# A minibinder at the lysine-rich surface of an Rrf2 regulator

The starting design was a 76-residue minibinder that laid its first two helices, and the loop between them, against an Rrf2 family transcriptional regulator from Candidatus Moranbacteria. All structures here were predicted, and the binding outcomes were computed from them rather than measured.

Target sequence: MKISKKAYYGLRAIVALAHADTALSIHTLAELEKLPAGYLEKILQSLRRAGIVEAKKGTAGGYTLARDARAVSVWDVLRELDGPIKTFTAPIKGELPCLQVTHCQTNEVWRTLENKIEETLSAITIADLIPKNTSK

Starting design: SEDEEAEAEFLRALALYRDLKADGELDDEENEEFAEFLAKAAKRLKDEETRERLLRKLRPDPDLRRRVMRKLREMQ

Modelled complex:
Amino acid sequence: MKISKKAYYGLRAIVALAHADTALSIHTLAELEKLPAGYLEKILQSLRRAGIVEAKKGTAGGYTLARDARAVSVWDVLRELDGPIKTFTAPIKGELPCLQVTHCQTNEVWRTLENKIEETLSAITIADLIPKNTSK
Amino acid sequence: SEDEEAEAEFLRALALYRDLKADGELDDEENEEFAEFLAKAAKRLKDEETRERLLRKLRPDPDLRRRVMRKLREMQ
């Protein structure tokens, strides 16, 4: 299992938006995260389509969270950018998953692990990741 | 200085590009976005020797180098 770099930077960007407590332009956010703006904007468009961020128009415009940071989990972000958790790659591409009854039993091990990882990530909110020492 | 900042942006973006490429995480549009960013950073350098040195760092990445040089020509 490997979390993509796109998902890693996407999670960091979401936390930065939550921490700012105001709309951030793509250029301001890109400077904060040390990323090319075009690359970061593609990540934000995926998250916007999922209803995790929203774009505001006008001079005070930019990106914000679309929902309260307590209502967005790490899993919500990672799922959108990486898709479902996969713990292994099939040994042969296109191989049928259950050639024998015992194959179905062993596959249940991996499904159980994937579900536990998802549960763990769902329990961590974006609000949990915001630094607490921001103003004093 | 402005040249030091542009150089740092160029090098940081190049390192990120290489990381993403090694993991197979770049599509064609993202390759173009990186090339445009690198070309813009190179164009902002006032010191011609520094710009040439940075562009030579693209040699190991021939597809990226081709895209960057095209973007620089388009900026003339």

On binder helix 1, Arg12 lay against the target's similarly charged Lys34, Leu16 met target Tyr9, and Asp19 and Leu20 rested on target Lys5. Binder Asp23 formed salt bridges with target Lys2 and Lys5, and Glu25 in the binder's loop hydrogen-bonded to the target backbone at Lys5 and Lys6. The binder's Asp27, Glu29 and Glu30 gathered around target Lys42. Further along binder helix 2, Glu33, Phe34 and Phe37 covered the target's Pro36, Gly38 and Tyr39 patch.

Each trial was compared with the parent sequence, meaning the best design up to that point.

## The patch around target Pro36

In trial 1, F37V was predicted to diminish binding. Binder Phe37 had rested against target Pro36, and the valine variant could not be placed reliably. Aromatic rings sit well against proline, so a short, branched side chain may have given up useful contact in this setting. Valine is also a relatively poor helix former.

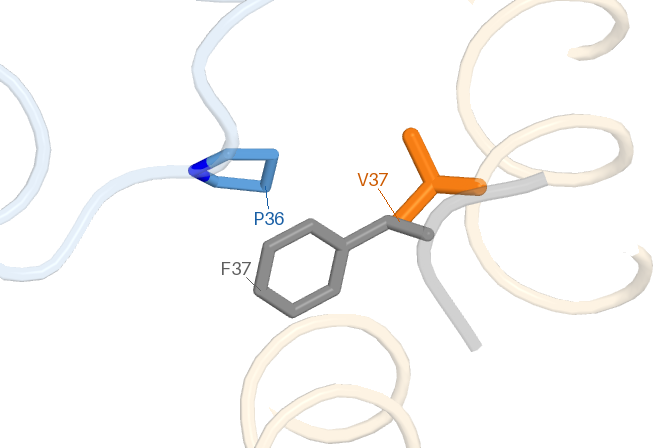
F37V beside target Pro36, with the old side chain in gray, the new one in orange and the target in blue. The close-ups each come from a single predicted structure, whose polar contacts are dashed; the text counts only contacts that most of the models share.

Trial 2 combined R12Y+L16Y+E33H, and computed binding went down sharply. The original residues had touched target Lys34, Tyr9 and Gly38, respectively, and the variant had no dependable pose. Removing arginine should have eased repulsion from Lys34, but the new rings may have fitted poorly. No single change could be blamed.

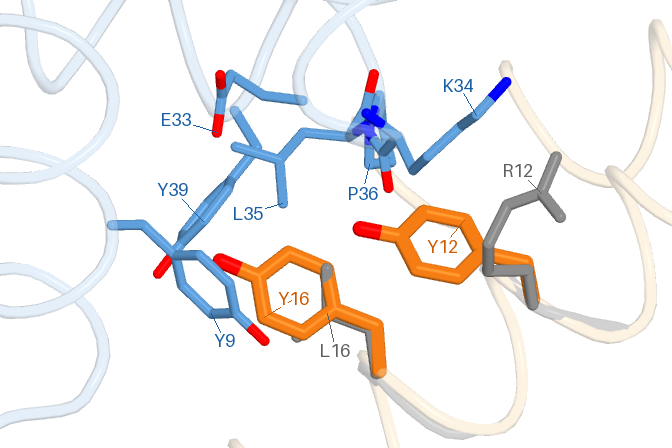
R12Y+L16Y laid onto the earlier design's pose, near target Tyr9, Lys34, Pro36 and Tyr39.

F34D, in trial 3, underperformed badly in silico. Binder Phe34 had covered target Pro36 and Tyr39, and with aspartate the binding mode became uncertain. A small charged group was probably a poor partner for those rings, offering little nonpolar surface and being costly to shield from water.

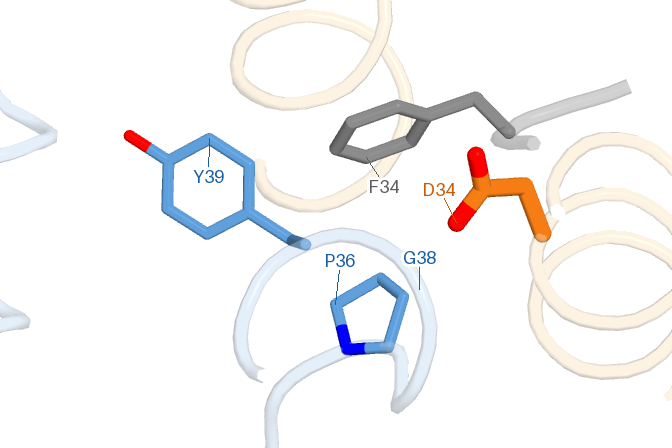
F34D with target Pro36, Gly38 and Tyr39.

With A13L in trial 4, computed binding went down. Binder Ala13 had only grazed target Pro36, and the leucine variant gave no trustworthy complex. There may have been too little room for a larger side chain, though the contacts did not establish that.

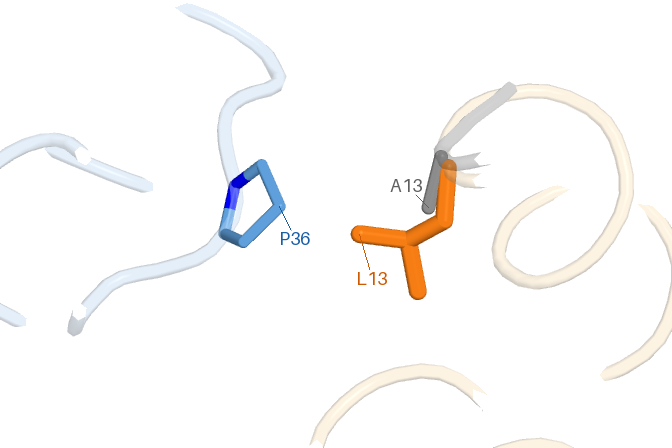
A13L overlaid on the earlier design's pose, next to target Pro36.

## The faces of the binder helices

Trial 5, L16Q+E29D+F34W, was predicted to boost binding greatly. Binder position 16 traded its contact with target Tyr9 for a glutamine hydrogen bond to the backbone of target Lys34. Binder Asp29 kept the salt bridge to target Lys42 but lost glutamate's packing there. Binder Trp34 still covered target Pro36 and Tyr39 and also reached Leu35.

The pose shifted, bringing binder Leu20 onto target Tyr9 and binder Phe37 onto target Lys34 and Leu35. Broader nonpolar contact and the new hydrogen bond plausibly helped, but their contributions could not be separated. All three changes were carried forward as the parent sequence.

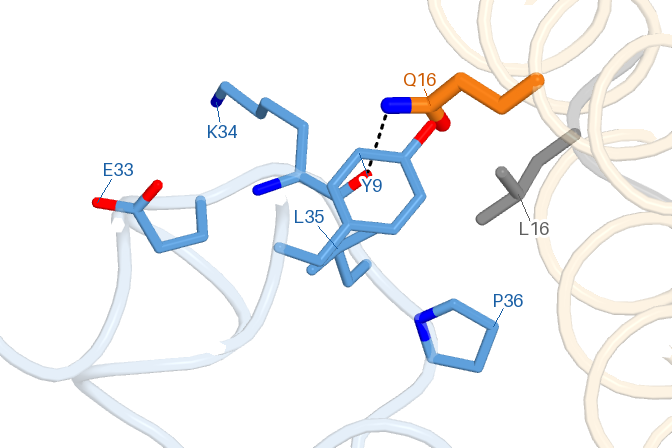
L16Q among target Tyr9, Glu33, Lys34, Leu35 and Pro36.

D19E+E30D+W34N sent computed binding far down in trial 6. In the parent sequence, Asp19 touched target Lys5, Glu30 engaged target Tyr39 and Lys42, and Trp34 spanned target Leu35, Pro36 and Tyr39. The variant could not be positioned with confidence. Losing the aromatic ring was a likely cause, by analogy with F34D, although this trial did not isolate it.

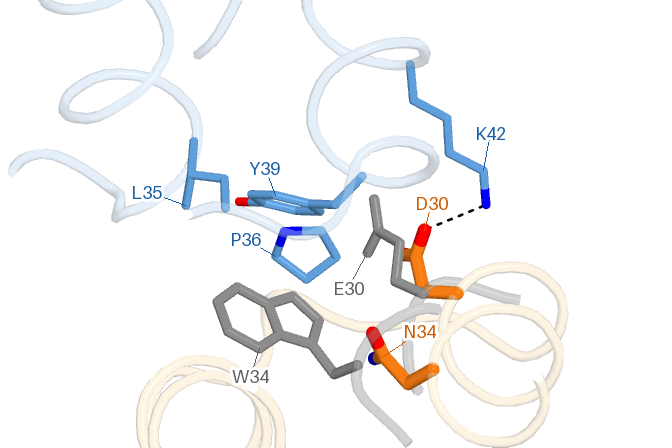
E30D+W34N with target Leu35, Pro36, Tyr39 and Lys42.

## The binder loop and the acidic side of helix 2

In trial 7, E25F+E30D+E33A underperformed by a wide margin in silico. Binder Phe25 touched target Ser4 but lost glutamate's hydrogen bonds to the backbone of Lys5 and Lys6. Binder Asp30 and Ala33 kept their predecessors' partners, and binder Asp23 gained a hydrogen bond to the target Lys5 backbone.

Target Lys5 and Lys6 sat at the start of a helix, where exposed backbone NH groups generally welcome a carboxylate. A phenyl ring cannot fill that role, which may explain much of the loss.

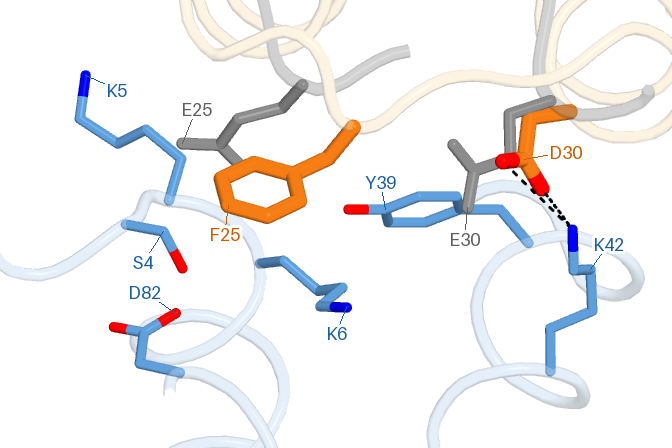
E25F+E30D near target Ser4, Lys5, Lys6, Tyr39 and Lys42.

Trial 8 introduced Q16P+E25L+D29E, which was predicted to diminish binding severely. No reliable pose emerged. Neither proline nor leucine could reproduce the side-chain hydrogen bonds from binder Gln16 and Glu25 to the target backbone, and proline may also have disturbed helix 1. Binder position 29 at least retained the charge that had paired with target Lys42.

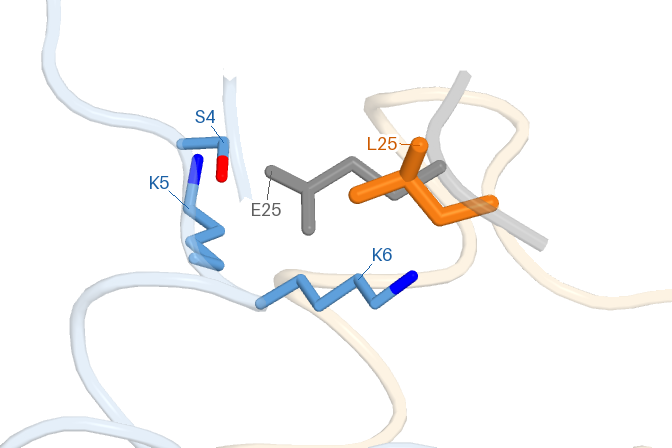
E25L beside target Ser4, Lys5 and Lys6.

E33L alone made computed binding go down in trial 9. Binder Leu33 lay against target Gly38 just as glutamate had, so the contacts did not explain the result.

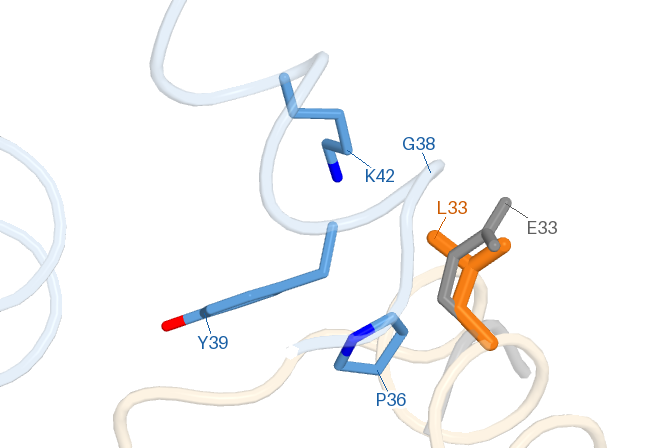
E33L with target Pro36, Gly38, Tyr39 and Lys42.

For R12P+E25D+E33D in trial 10, computed binding went down steeply. Binder Pro12 removed the like-charge pairing with target Lys34 but made no lasting contact of its own. Binder Asp33 stayed on target Gly38 and added a hydrogen bond to the Tyr39 backbone. Binder Asp25, however, only brushed target Ser4, Lys5 and Lys6.

Aspartate has glutamate's charge but is one methylene shorter, suggesting that reach mattered at position 25. A proline within helix 1 may have added to the cost.

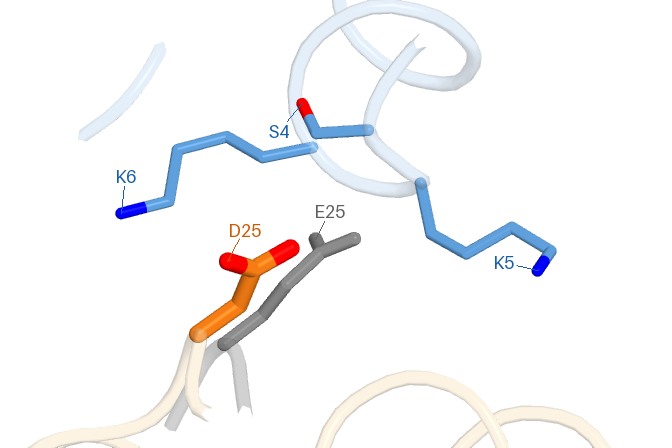
E25D next to target Ser4, Lys5 and Lys6.

## The target surface from Lys34 to Lys42

Trial 11, D29N+E30D+F37M, strongly underperformed in silico. The binder's neutral Asn29 lost the salt bridge to target Lys42, while its Asp30 kept that pairing but no longer nestled against target Tyr39 or Lys42. Binder Met37 held target Leu35 and Pro36 but let go of Lys34.

Binder Glu33 gained contact with target Pro36 and hydrogen bonds to the backbone of Gly38 and Tyr39. These apparently did not make up for the lost charge and packing.

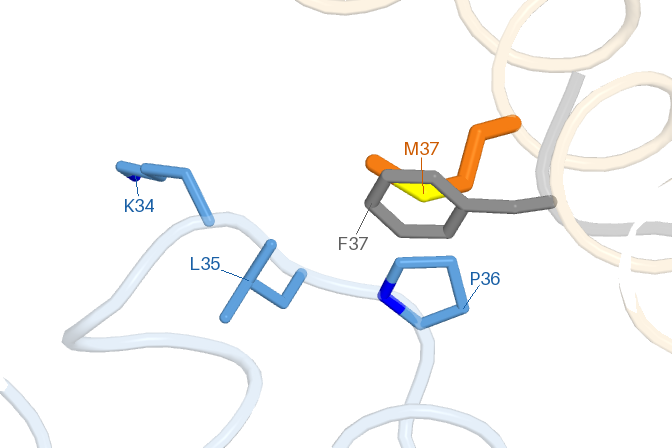
F37M alongside target Lys34, Leu35 and Pro36.

In trial 12, Q16V+D29W+F37L was predicted to diminish binding greatly. The changes removed the amide that bonded to the target Lys34 backbone, an acid paired with target Lys42, and the ring lying across target Lys34, Leu35 and Pro36. Any of these could have mattered, and the modelled complex was too uncertain to distinguish them.

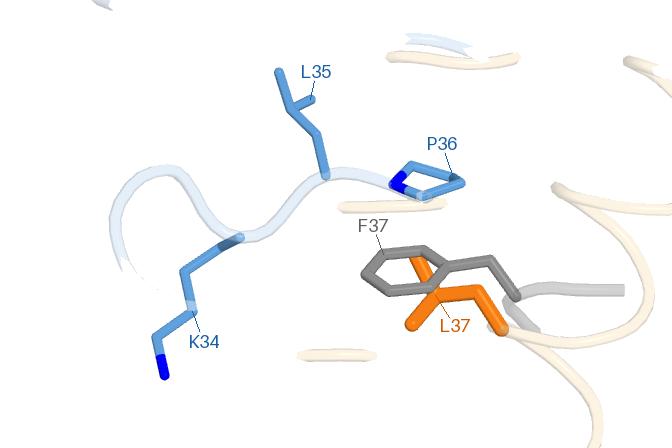
F37L with target Lys34, Leu35 and Pro36.

Trial 13 used Q16M+E25L+E33Q, and computed binding went down a long way. Binder Gln16 and Glu25 had bonded to the target backbone, while binder Glu33 had touched target Gly38. The variant's placement was unreliable. As in trial 8, replacing hydrogen-bonding side chains with nonpolar ones may have left target backbone groups without partners.

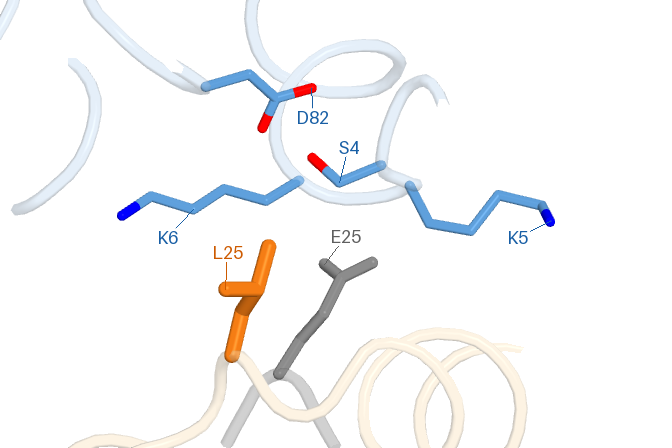
E25L near target Ser4, Lys5, Lys6 and Asp82.

E30D by itself, in trial 14, outperformed the parent sequence in silico. Binder Asp30 kept the contact with target Tyr39 and the salt bridge to Lys42, though it no longer lay along that lysine. Binder Glu33 gained a hydrogen bond to the target Gly38 backbone, so the shorter acid perhaps let helix 2 settle more comfortably.

E30D joined the parent sequence. Its result suggested that the losses in trials 6, 7 and 11 came from the accompanying changes or from the combinations.

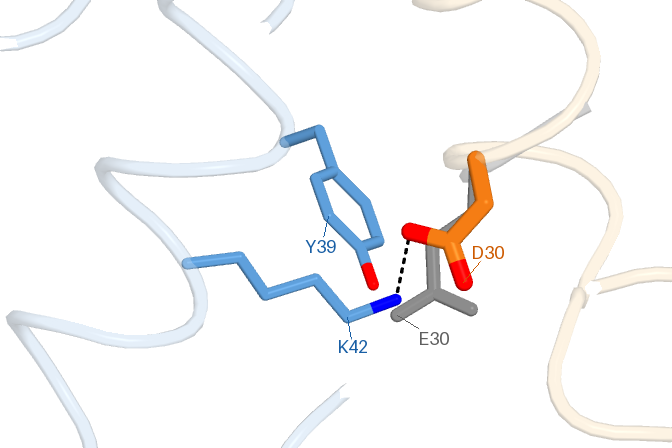
E30D beside target Tyr39 and Lys42.

## Across the binder's helices and loop

Q16I+E25D+W34F, in trial 15, was predicted to diminish binding sharply. In this parent sequence, Gln16 only skimmed target Tyr9, Lys34 and Leu35, while binder Glu25 retained its backbone hydrogen bonds and binder Trp34 covered target Leu35, Pro36 and Tyr39. No convincing pose was found for the variant. The shorter acid and smaller ring were reasonable suspects, but neither was tested alone.

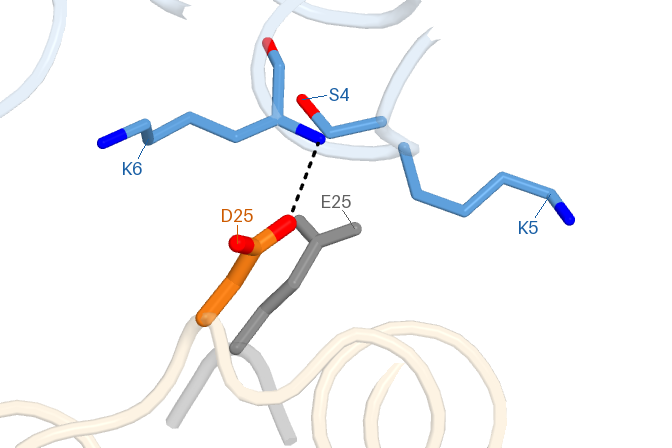
E25D with target Ser4, Lys5 and Lys6.

With D29E+E33L+F37A in trial 16, computed binding went up. Binder Asp29 had by then been only in marginal contact with target Lys42, whereas Glu29 lay against it and formed a salt bridge. Binder Leu33 gave up the hydrogen bond to target Gly38 and the contact with Tyr39, resting instead against Gly38 and Lys42. Binder Ala37 kept target Pro36 but lost Lys34 and Leu35. Elsewhere, binder Gln16 regained its bond to the target Lys34 backbone, and binder Trp34 lost target Leu35.

All three changes were kept. Since E33L alone and F37V had each underperformed in earlier backgrounds, these positions probably depended on their neighbors. Closer engagement of target Lys42 may have offset the missing ring, but no single change could be credited.

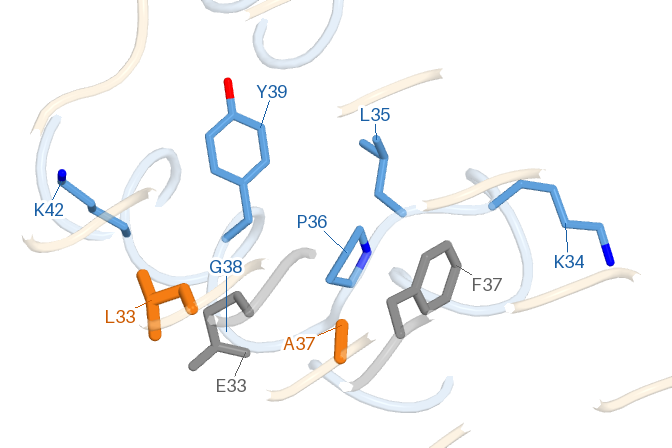
E33L+F37A among target Lys34, Leu35, Pro36, Gly38, Tyr39 and Lys42.

## The whole interface

The trial 16 design was the best overall. It far outperformed the start in silico and had a confidently predicted interface. Its net changes were L16Q+E30D+E33L+F34W+F37A, with position 29 back at glutamate.

Final design: SEDEEAEAEFLRALAQYRDLKADGELDDEDNELWAEALAKAAKRLKDEETRERLLRKLRPDPDLRRRVMRKLREMQ

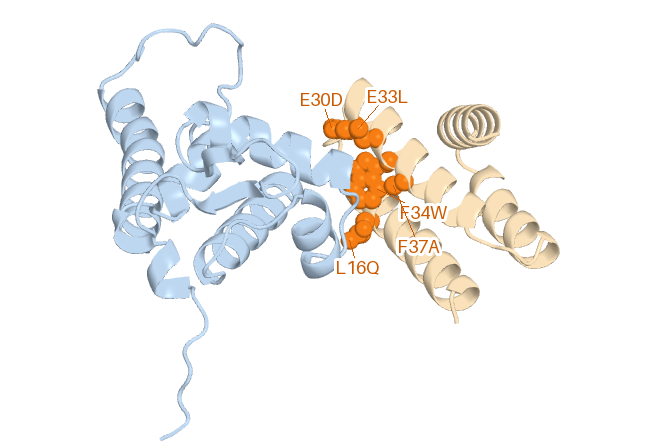
The whole final complex, with the target in pale blue, the binder in pale orange and the side chains that differ from the start as orange spheres.

The predictions favored a binder that met this target's lysines with well-placed acids: Asp23 for target Lys2 and Lys5, and Asp27, Glu29 and Asp30 around target Lys42. Length appeared to matter alongside charge. Aspartate was preferred at binder position 30, whereas every variant that replaced binder Glu25, always with other changes, fared much worse.

They also favored a large aromatic at binder position 34 over target Pro36 and Tyr39, with tryptophan in the leading designs. In those designs, binder Leu20 lay against target Lys5, Tyr9 and Tyr39, and binder Gln16 could bond to the target Lys34 backbone. Binder positions 33 and 37 seemed to depend on context, with leucine and alanine favored only together and alongside Glu29 and Asp30.

On the binder, the predictions argued against small polar residues at 34, a shorter or nonpolar side chain at 25, and leucine at 13. Less directly, they also discouraged losing the charge at 29 or putting proline in helix 1.